Side-chain changes in a nanobody directed at a DUF4258 protein

The target was a DUF4258 domain-containing protein from Acetobacterium, with the sequence: MKIEDLRGLYEKDVVFFTQHVIERCKQRNIRPKHIRIAVMSGSIIEDYPDDFLTPSCLILGYIAPDTPLHIVIASNGESAKIVTAYYPDPDKWMSDMKTRKEFEQ

The starting binder was a nanobody, numbered here sequentially along its chain: QVQLQESGGGLVQAGGSLRLSCAASGYIDDALVGGWYRQAPGKEREFVAAINLEGSTNYADSVKGRFTISRDNAKNTVYLQMNSLKPEDTAVYYCAAYISTRTYVDLYWGQGTQVTVSS

Structure prediction before any mutation:
Amino acid sequence: MKIEDLRGLYEKDVVFFTQHVIERCKQRNIRPKHIRIAVMSGSIIEDYPDDFLTPSCLILGYIAPDTPLHIVIASNGESAKIVTAYYPDPDKWMSDMKTRKEFEQ
Amino acid sequence: QVQLQESGGGLVQAGGSLRLSCAASGYIDDALVGGWYRQAPGKEREFVAAINLEGSTNYADSVKGRFTISRDNAKNTVYLQMNSLKPEDTAVYYCAAYISTRTYVDLYWGQGTQVTVSS
Repeated sequence: MKIEDLRGLYEKDVVFFTQHVIERCKQRNIRPKHIRIAVMSGSIIEDYPDDFLTPSCLILGYIAPDTPLHIVIASNGESAKIVTAYYPDPDKWMSDMKTRKEFEQ
Repeated sequence: QVQLQESGGGLVQAGGSLRLSCAASGYIDDALVGGWYRQAPGKEREFVAAINLEGSTNYADSVKGRFTISRDNAKNTVYLQMNSLKPEDTAVYYCAAYISTRTYVDLYWGQGTQVTVSS
């Protein structure tokens, strides 16, 4: 999955939110405009191309110079869905916000 | 600490049924996608079935029509109902899930549960 393809889907207005994702974003103080900013300026940091369901990826973007946002987005190439979004925890991610820290458990 | 725990495996005669469960525990917000893989001796791990938060499902061709995946979001549990079992279904079945917290997402695996189908 390429970030340019996902940006193209935004320009075609075929990136969708479910009711569940809207509620989680409200709880986390994330607005749809933040997600668009992060996708338009960000990068794919992990790919999840498996048989579970529609291929998906993890995106890192910055909505302000010191404010990273992680987004999981799924796409079939014709449209995309926002699966989840969150502000990454520096206790779980290295300072680059794209490399996972090791876990003892 | 997120953990996945399988249950419901065992020995069953061909044509019989089993129901596997996979319960997620720890600090989680959502099991975004949950599902099952299996591995028979000497073979690679293969996809069996998956279900997302909205209830959309996907199945391997070899199990379509015989296996049904479902979920109970209140219990953070995914179920695999296995009907019309065949000796070829003999494998260790692994639960897998993409689980999110408020600040993190990852893929988690269970320890596996043995399913043995005798002829």

All effects on binding described below, like the structures behind them, were predicted by computation and not measured in a laboratory.

The first variant carried Y104S in CDR3 of the binder, and computed binding stayed about level. Tyr104 had rested against the target's Lys92, Trp93, Arg100 and Phe103, with a hydrogen bond to Arg100. Serine offered only a hydrogen bond to Lys92. Elsewhere, the binder's Arg102 gained a hydrogen bond to the backbone of target Gln27, while some packing around target Phe52 was lost. The aromatic ring seemed dispensable in this setting, but the starting design was retained.

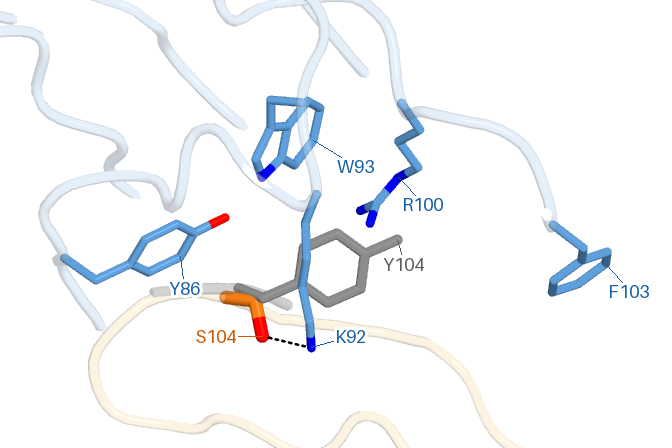
Y104S among target Tyr86, Lys92, Trp93, Arg100 and Phe103, with the old side chain in gray, the new one in orange and target residues in blue. The close-ups each come from a single predicted structure, whose polar contacts are dashed; the text counts only contacts that most of the models share.

Combining S100W, T101D and Y104S gave a large predicted loss, and the binder could no longer be placed reliably on the target. Its Ser100 and Thr101 had only grazed target Arg28, with Ser100 also near Thr84. Since Y104S alone had been neutral, the other changes were the likelier cause, perhaps because tryptophan was too bulky for the space at position 100.

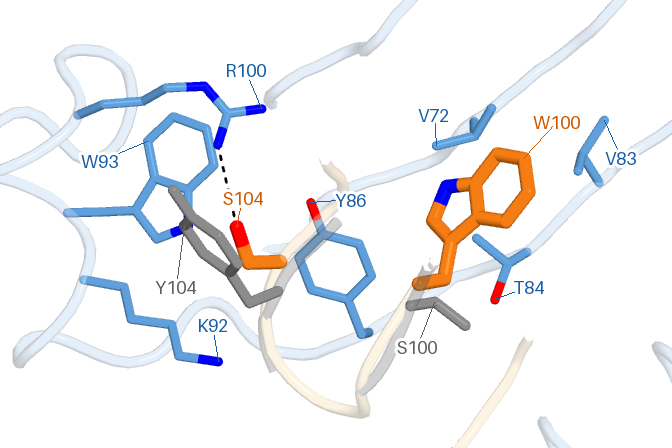
Y104S and S100W, shown with target Val72, Val83, Thr84, Tyr86, Lys92, Trp93 and Arg100.

With N52L in CDR2, the binder ranked far lower than the start. Asn52 had lain against target Leu53, a neighbor that might seem to suit leucine, yet the variant yielded no dependable binding geometry. The old contact did not explain this result.

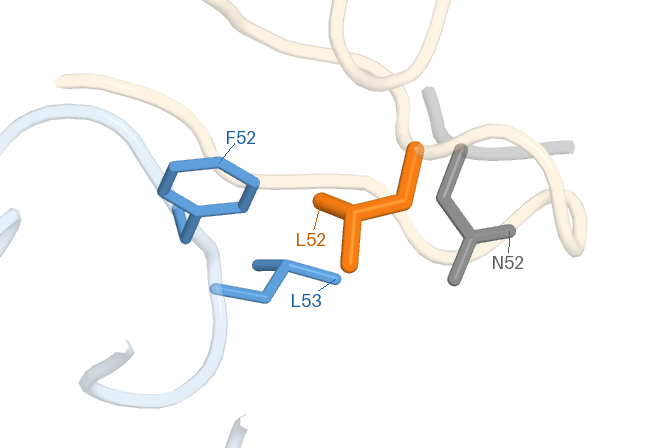
N52L beside target Phe52 and Leu53.

G35R, in CDR1, was predicted to destabilize the complex severely. Gly35 had been at the very edge of contact with target Phe52, and with arginine the binder's position became uncertain. A long, charged side chain probably could not be accommodated so near this aromatic ring.

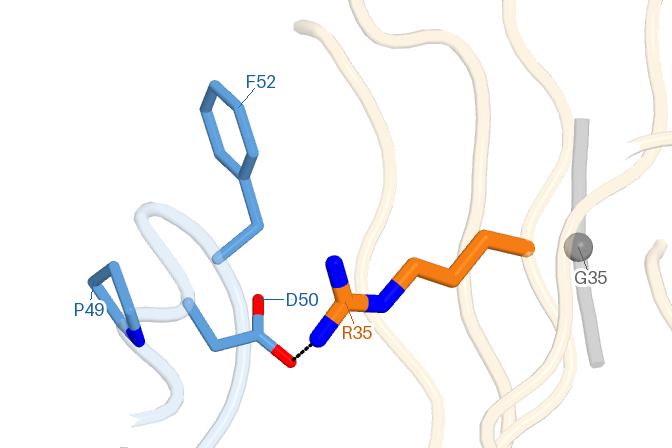
G35R with target Pro49, Asp50 and Phe52.

When D30E and N58I were made together, computed binding went down steeply. The binder's Asp30 had formed a hydrogen bond to target His20 and a salt bridge with Arg24, while its Asn58 had hydrogen-bonded to the backbone of target Asp51. No trustworthy complex emerged for the variant. Glutamate keeps the charge but carries it farther out, and the isoleucine side chain cannot form hydrogen bonds, so either change could have been responsible.

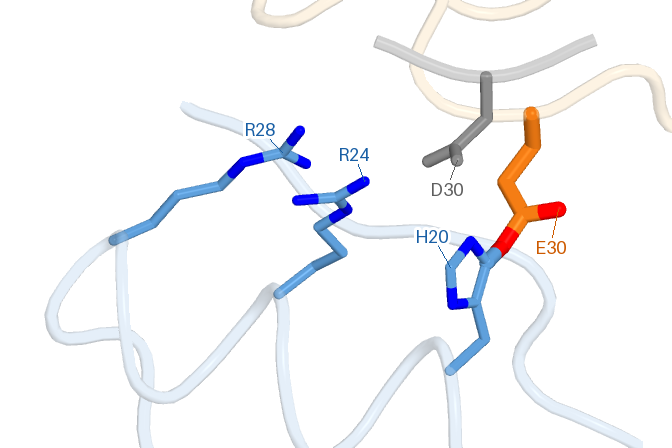
D30E with target His20, Arg24 and Arg28.

The combination of L32Y, T103V and D106Y was expected to reduce affinity greatly. In the starting binder, Leu32 had nestled against target Val83 and Thr84, Thr103 had touched target Asp89, and Asp106 had formed a salt bridge with target Arg100. The variant had no settled orientation. Crowding at position 32 and removal of the charge pair were both plausible causes.

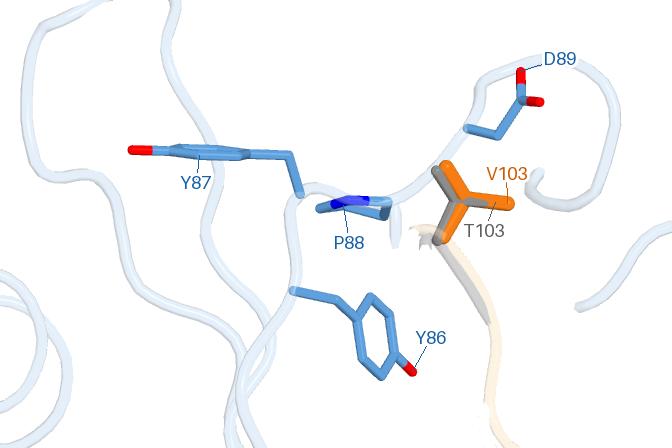
T103V alongside target Tyr86, Tyr87, Pro88 and Asp89.

D106L on its own produced a large predicted loss and left the binding mode unresolved. Leucine could not replace the salt bridge to target Arg100, which suggested that the starting design relied on this pairing to hold CDR3 in place.

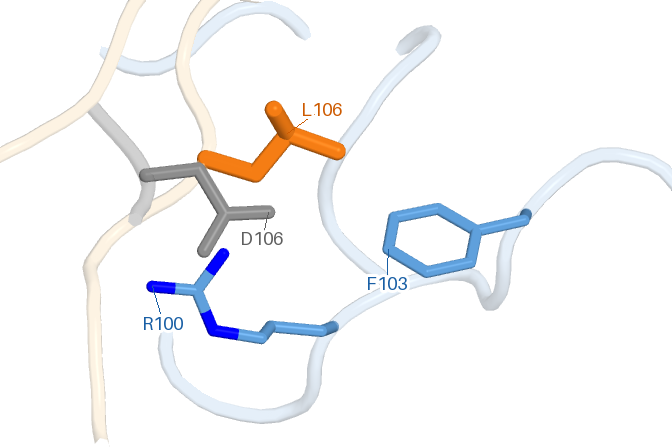
D106L near target Arg100 and Phe103.

A variant bearing D30Q, L32Y and T103M ranked far below the start, and its contacts could not be assigned with confidence. Glutamine removed the charge that had paired with target Arg24, and tyrosine again put a large ring where leucine had met target Val83 and Thr84. Although L32Y had now appeared in two unfavorable variants, neither isolated its effect.

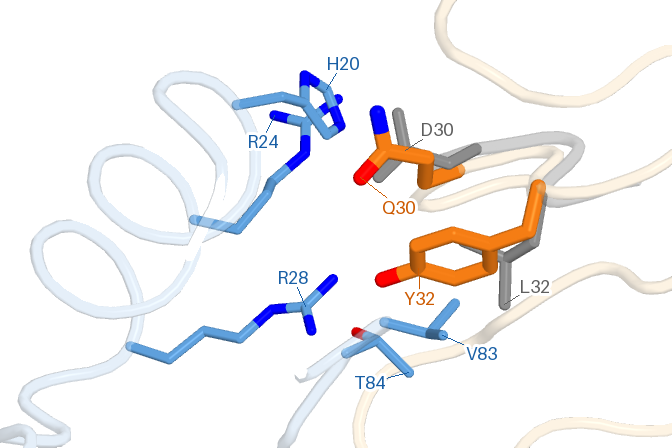
L32Y and D30Q superimposed on the earlier design's pose, with target His20, Arg24, Arg28, Val83 and Thr84.

S100D, in CDR3, sent computed binding up sharply. Where serine had only skirted target Arg28 and Thr84, aspartate formed a salt bridge with the former and lay against the latter with a hydrogen bond. The binder's Arg102 also settled against Arg28, although its Asn52 lost contact with target Leu53. A short acidic side chain appeared well matched to a site offering both a positive charge and a hydroxyl group. This variant became the best design so far and the basis for the next changes.

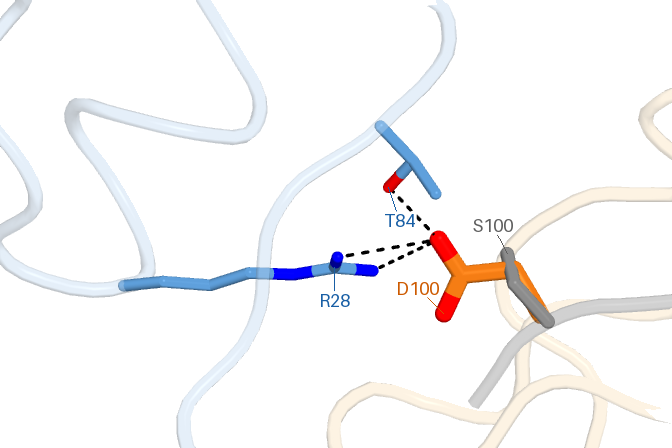
S100D with target Arg28 and Thr84.

Adding T57M, Y104W and V105W was predicted to destabilize the complex greatly, and no reliable arrangement of the chains was obtained. The binder's Thr57 had made no consistent target contact. Its Tyr104 had engaged target Lys92, Trp93 and Arg100, and its Val105 had met target Tyr86 while bonding through its backbone to Arg100. Adjacent tryptophans may have overfilled this part of the interface.

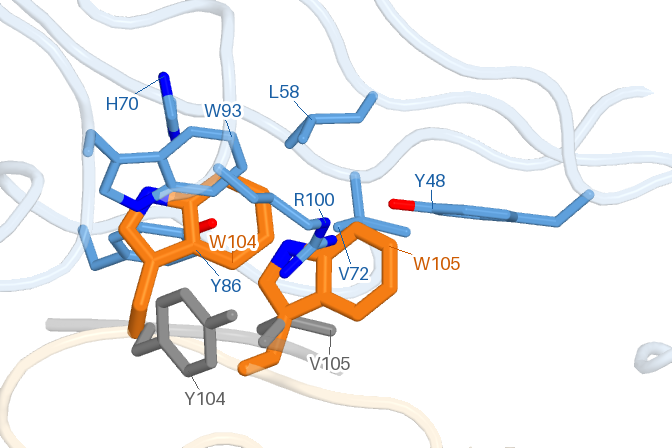
Y104W and V105W superimposed on the earlier design's pose, with target residues including Val72, Tyr86, Trp93 and Arg100.

L53Q, D100S and R102E together brought a large predicted loss. The binder's Leu53 had leaned on target His20, which glutamine hardly reached. Serine at position 100 gave up the salt bridge to target Arg28 and the hydrogen bond to Thr84. The binder's Glu102 lost the arginine's bond to the backbone of target Gln27 and formed no salt bridge with Arg28, despite its complementary charge. Reversing S100D probably accounted for much of the decline.

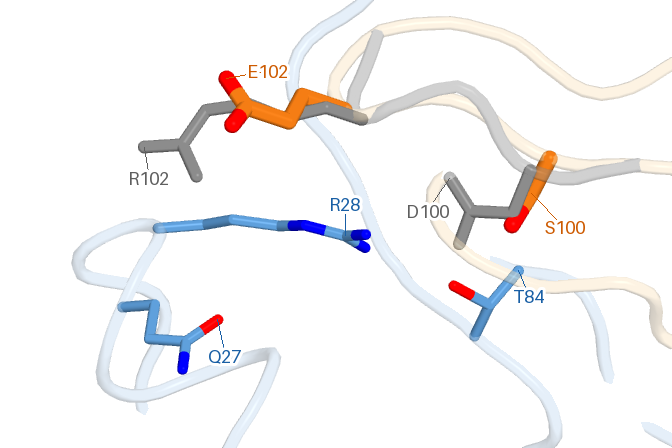
R102E and D100S with target Gln27, Arg28 and Thr84.

With D30L, V33E and S56I, computed binding fell far below that of the best design so far. The binder's Leu30 still touched target His20 but lacked the hydrogen bond to it and the salt bridge to Arg24, which paired with the binder's Asp29 instead. Glu33 put a charge against target Phe52, where valine had offered a nonpolar surface. Either change could have outweighed the new contact between the binder's Ile56 and target Leu53.

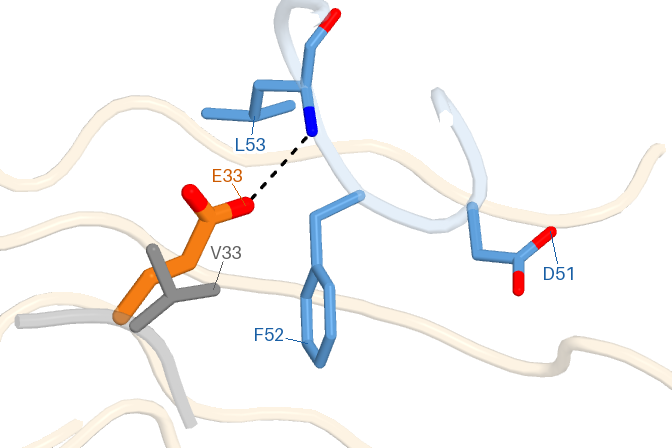
V33E beside target Asp51, Phe52 and Leu53.

The variant with L32I, T103H and Y104L ranked lower. In the binder, Ile32 kept contact with target Val83 but not Thr84, and Leu104 stayed against target Lys92 and Trp93 without the hydrogen bond to Arg100. His103 exchanged a backbone-to-backbone hydrogen bond with target Asp89 for bonds to the Tyr87 backbone and to Trp93. Each change thus surrendered an interaction, and none could be singled out.

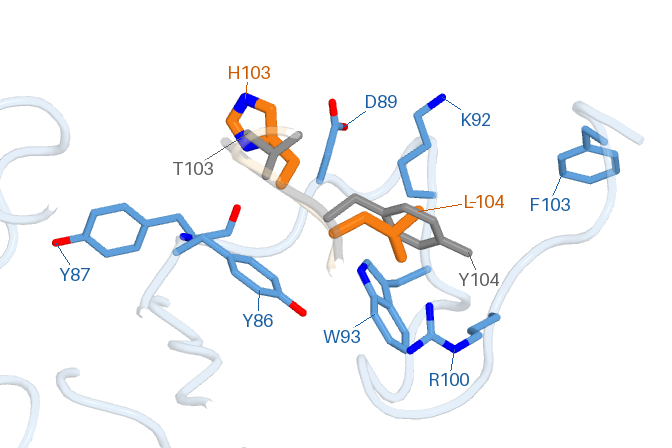
T103H and Y104L with target residues including Tyr87, Asp89, Lys92, Trp93 and Arg100.

The pair N58K and Y104D was expected to enhance affinity. The binder's Asp104 remained against target Lys92, hydrogen-bonded to Trp93 and replaced the tyrosine's hydrogen bond to Arg100 with a salt bridge. Lys58 just reached target Leu53, whereas Asn58 had lacked a stable contact in the preceding best design. The binder's Leu32 and Asn52 also gained contacts with target Phe52 and Leu53, respectively. An acid seemed to suit the basic surroundings of position 104, but this variant did not separate the two changes. Both were carried forward.

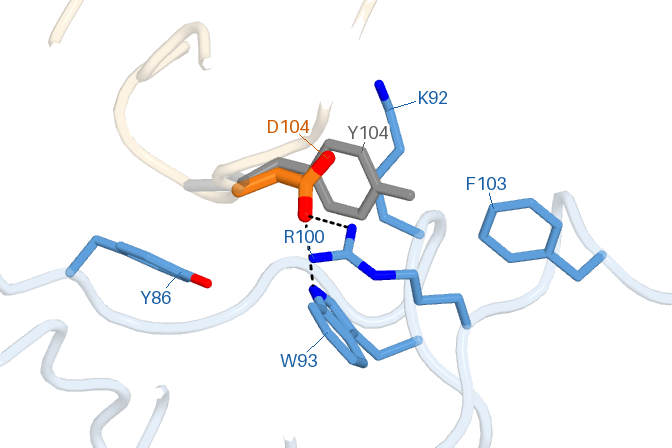
Y104D among target Tyr86, Lys92, Trp93, Arg100 and Phe103.

The reversion K58N drove computed binding down sharply. Asparagine hydrogen-bonded to the backbone of target Asp51, and the binder's Val33, Tyr37 and Phe47 gained contacts along the same loop. However, its Tyr98 lost a hydrogen bond to Asp51, its Leu32 left target Phe52, and its Asp29 no longer lay against target Arg24. Lysine therefore mattered more than its slight contact implied, possibly through the way the binder sat on this acidic loop, and it was kept.

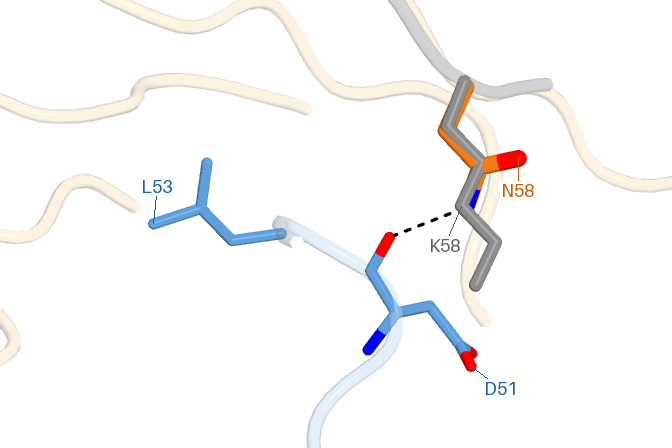
K58N with target Asp51 and Leu53.

D106G alone resulted in a predicted loss. Glycine removed the salt bridge with target Arg100 and made almost no contact in its place. It also removed a negative charge close to target Glu102, and the binder's Thr101 gained a hydrogen bond to target Lys92, but these effects apparently did not compensate.

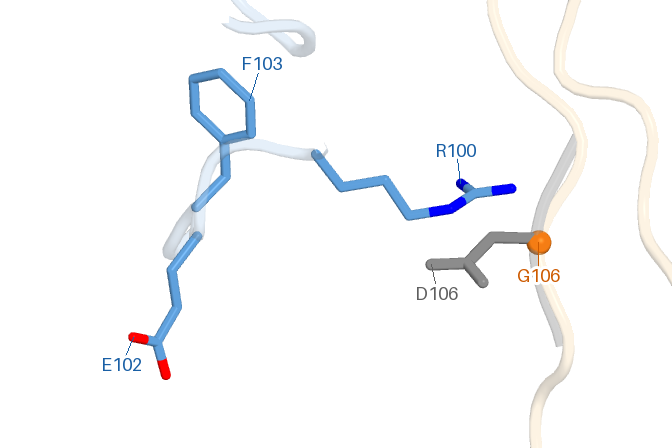
D106G near target Arg100, Glu102 and Phe103.

Made by itself, T103H was predicted to destabilize the complex. Histidine again bonded to the backbone of target Tyr87 and, through its own backbone, to Trp93. The main-chain hydrogen bond with target Asp89 disappeared, as did the bond from the binder's Asp104 to Trp93. The smaller threonine seemed better able to hold the two backbones together.

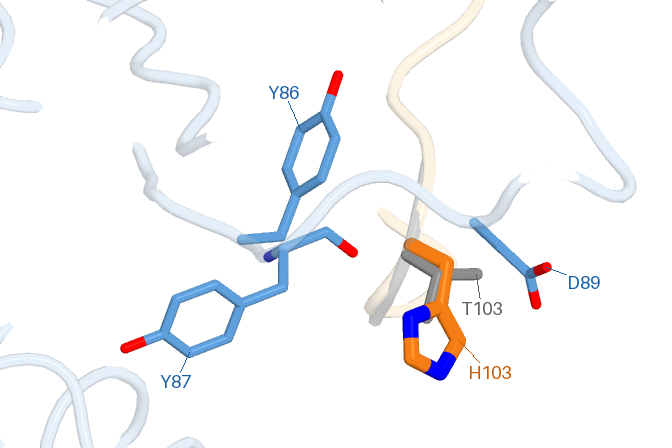
T103H alongside target Tyr86, Tyr87 and Asp89.

D29G, L32V and A50I in combination ranked far lower, with no well-defined placement of the binder. Its Asp29 had formed a salt bridge with target Arg28 and a backbone hydrogen bond to Arg24. Its Leu32 had spanned target Phe52, Val83 and Thr84, and its Ala50 had only brushed target Leu53. A lost charge, a shorter nonpolar side chain and added bulk in CDR2 could each have contributed.

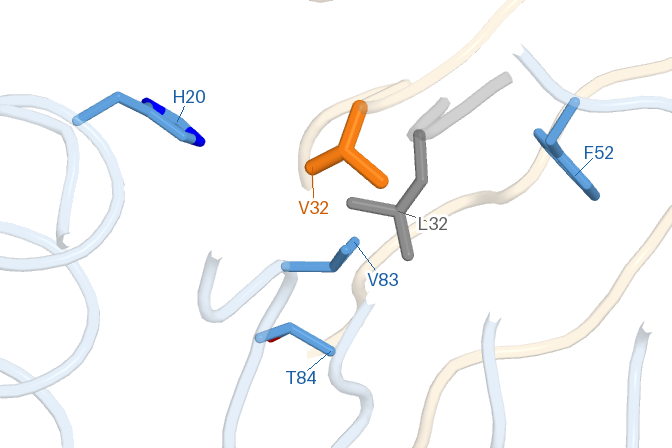
L32V with target His20, Phe52, Val83 and Thr84.

A31V, D104Y and D106G together gave a predicted gain. The binder's restored Tyr104 lay against target Lys92 and Trp93 and hydrogen-bonded to Arg100, and its Lys58 made fuller contact with target Leu53. The salt bridges from positions 104 and 106 to Arg100 were gone, and neither alanine nor valine at position 31 touched the target consistently. Because D106G alone had been unfavorable, the gain presumably came from Val31, Tyr104 or the combination, although the contacts did not settle which. All three changes were kept.

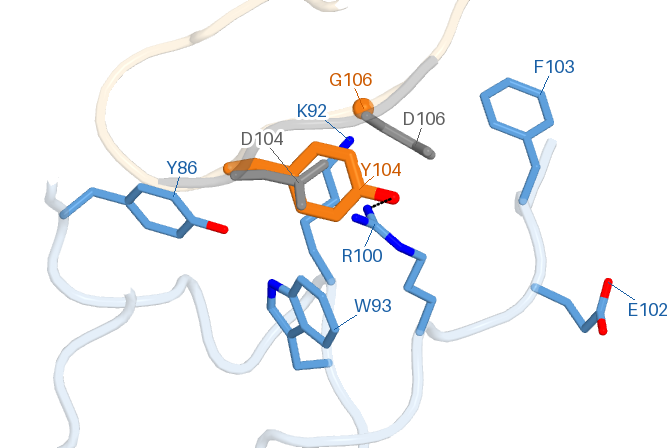
D104Y and D106G with target Tyr86, Lys92, Trp93, Arg100, Glu102 and Phe103.

This last variant was the best design overall. It differed from the start by A31V, N58K, S100D and D106G, ranked far higher, and had a confidently predicted interface. Its sequence was: QVQLQESGGGLVQAGGSLRLSCAASGYIDDVLVGGWYRQAPGKEREFVAAINLEGSTKYADSVKGRFTISRDNAKNTVYLQMNSLKPEDTAVYYCAAYIDTRTYVGLYWGQGTQVTVSS

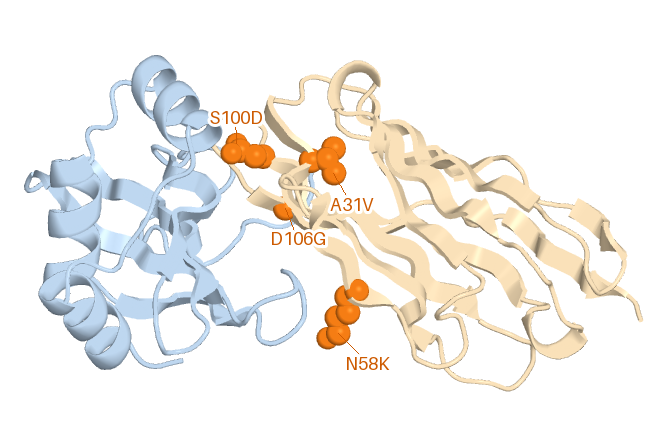
The whole final complex, with the target in pale blue, the binder in pale orange and the side chains that differ from the start as orange spheres.

Taken together, the predictions favored short acidic side chains facing the target's helical His20, Arg24 and Arg28. Aspartates at binder positions 29, 30 and 100 filled this role, with the clearest evidence for Asp100, which linked target Arg28 and Thr84. They also favored nonpolar cover for target Phe52, supplied by the binder's Leu32, Val33 and Tyr98, with Leu32 extending to target Val83 and Thr84. Beside target Leu53, lysine was strongly preferred to asparagine at binder position 58. In CDR3, Thr103 and Val105 provided backbone hydrogen bonds to target Asp89 and Arg100. Position 104 accepted tyrosine, serine or aspartate in different settings, all capable of hydrogen bonding, while Asp106 was favored whenever it was changed alone and proved dispensable only alongside A31V and D104Y.

The predictions argued directly against arginine at binder position 35, leucine at 52 or 106, and histidine at 103. Less certainly, since these changes came only in groups, they disfavored replacing Asp29, Asp30 or Leu32, placing a charge at position 33, and introducing tryptophan at positions 100, 104 or 105.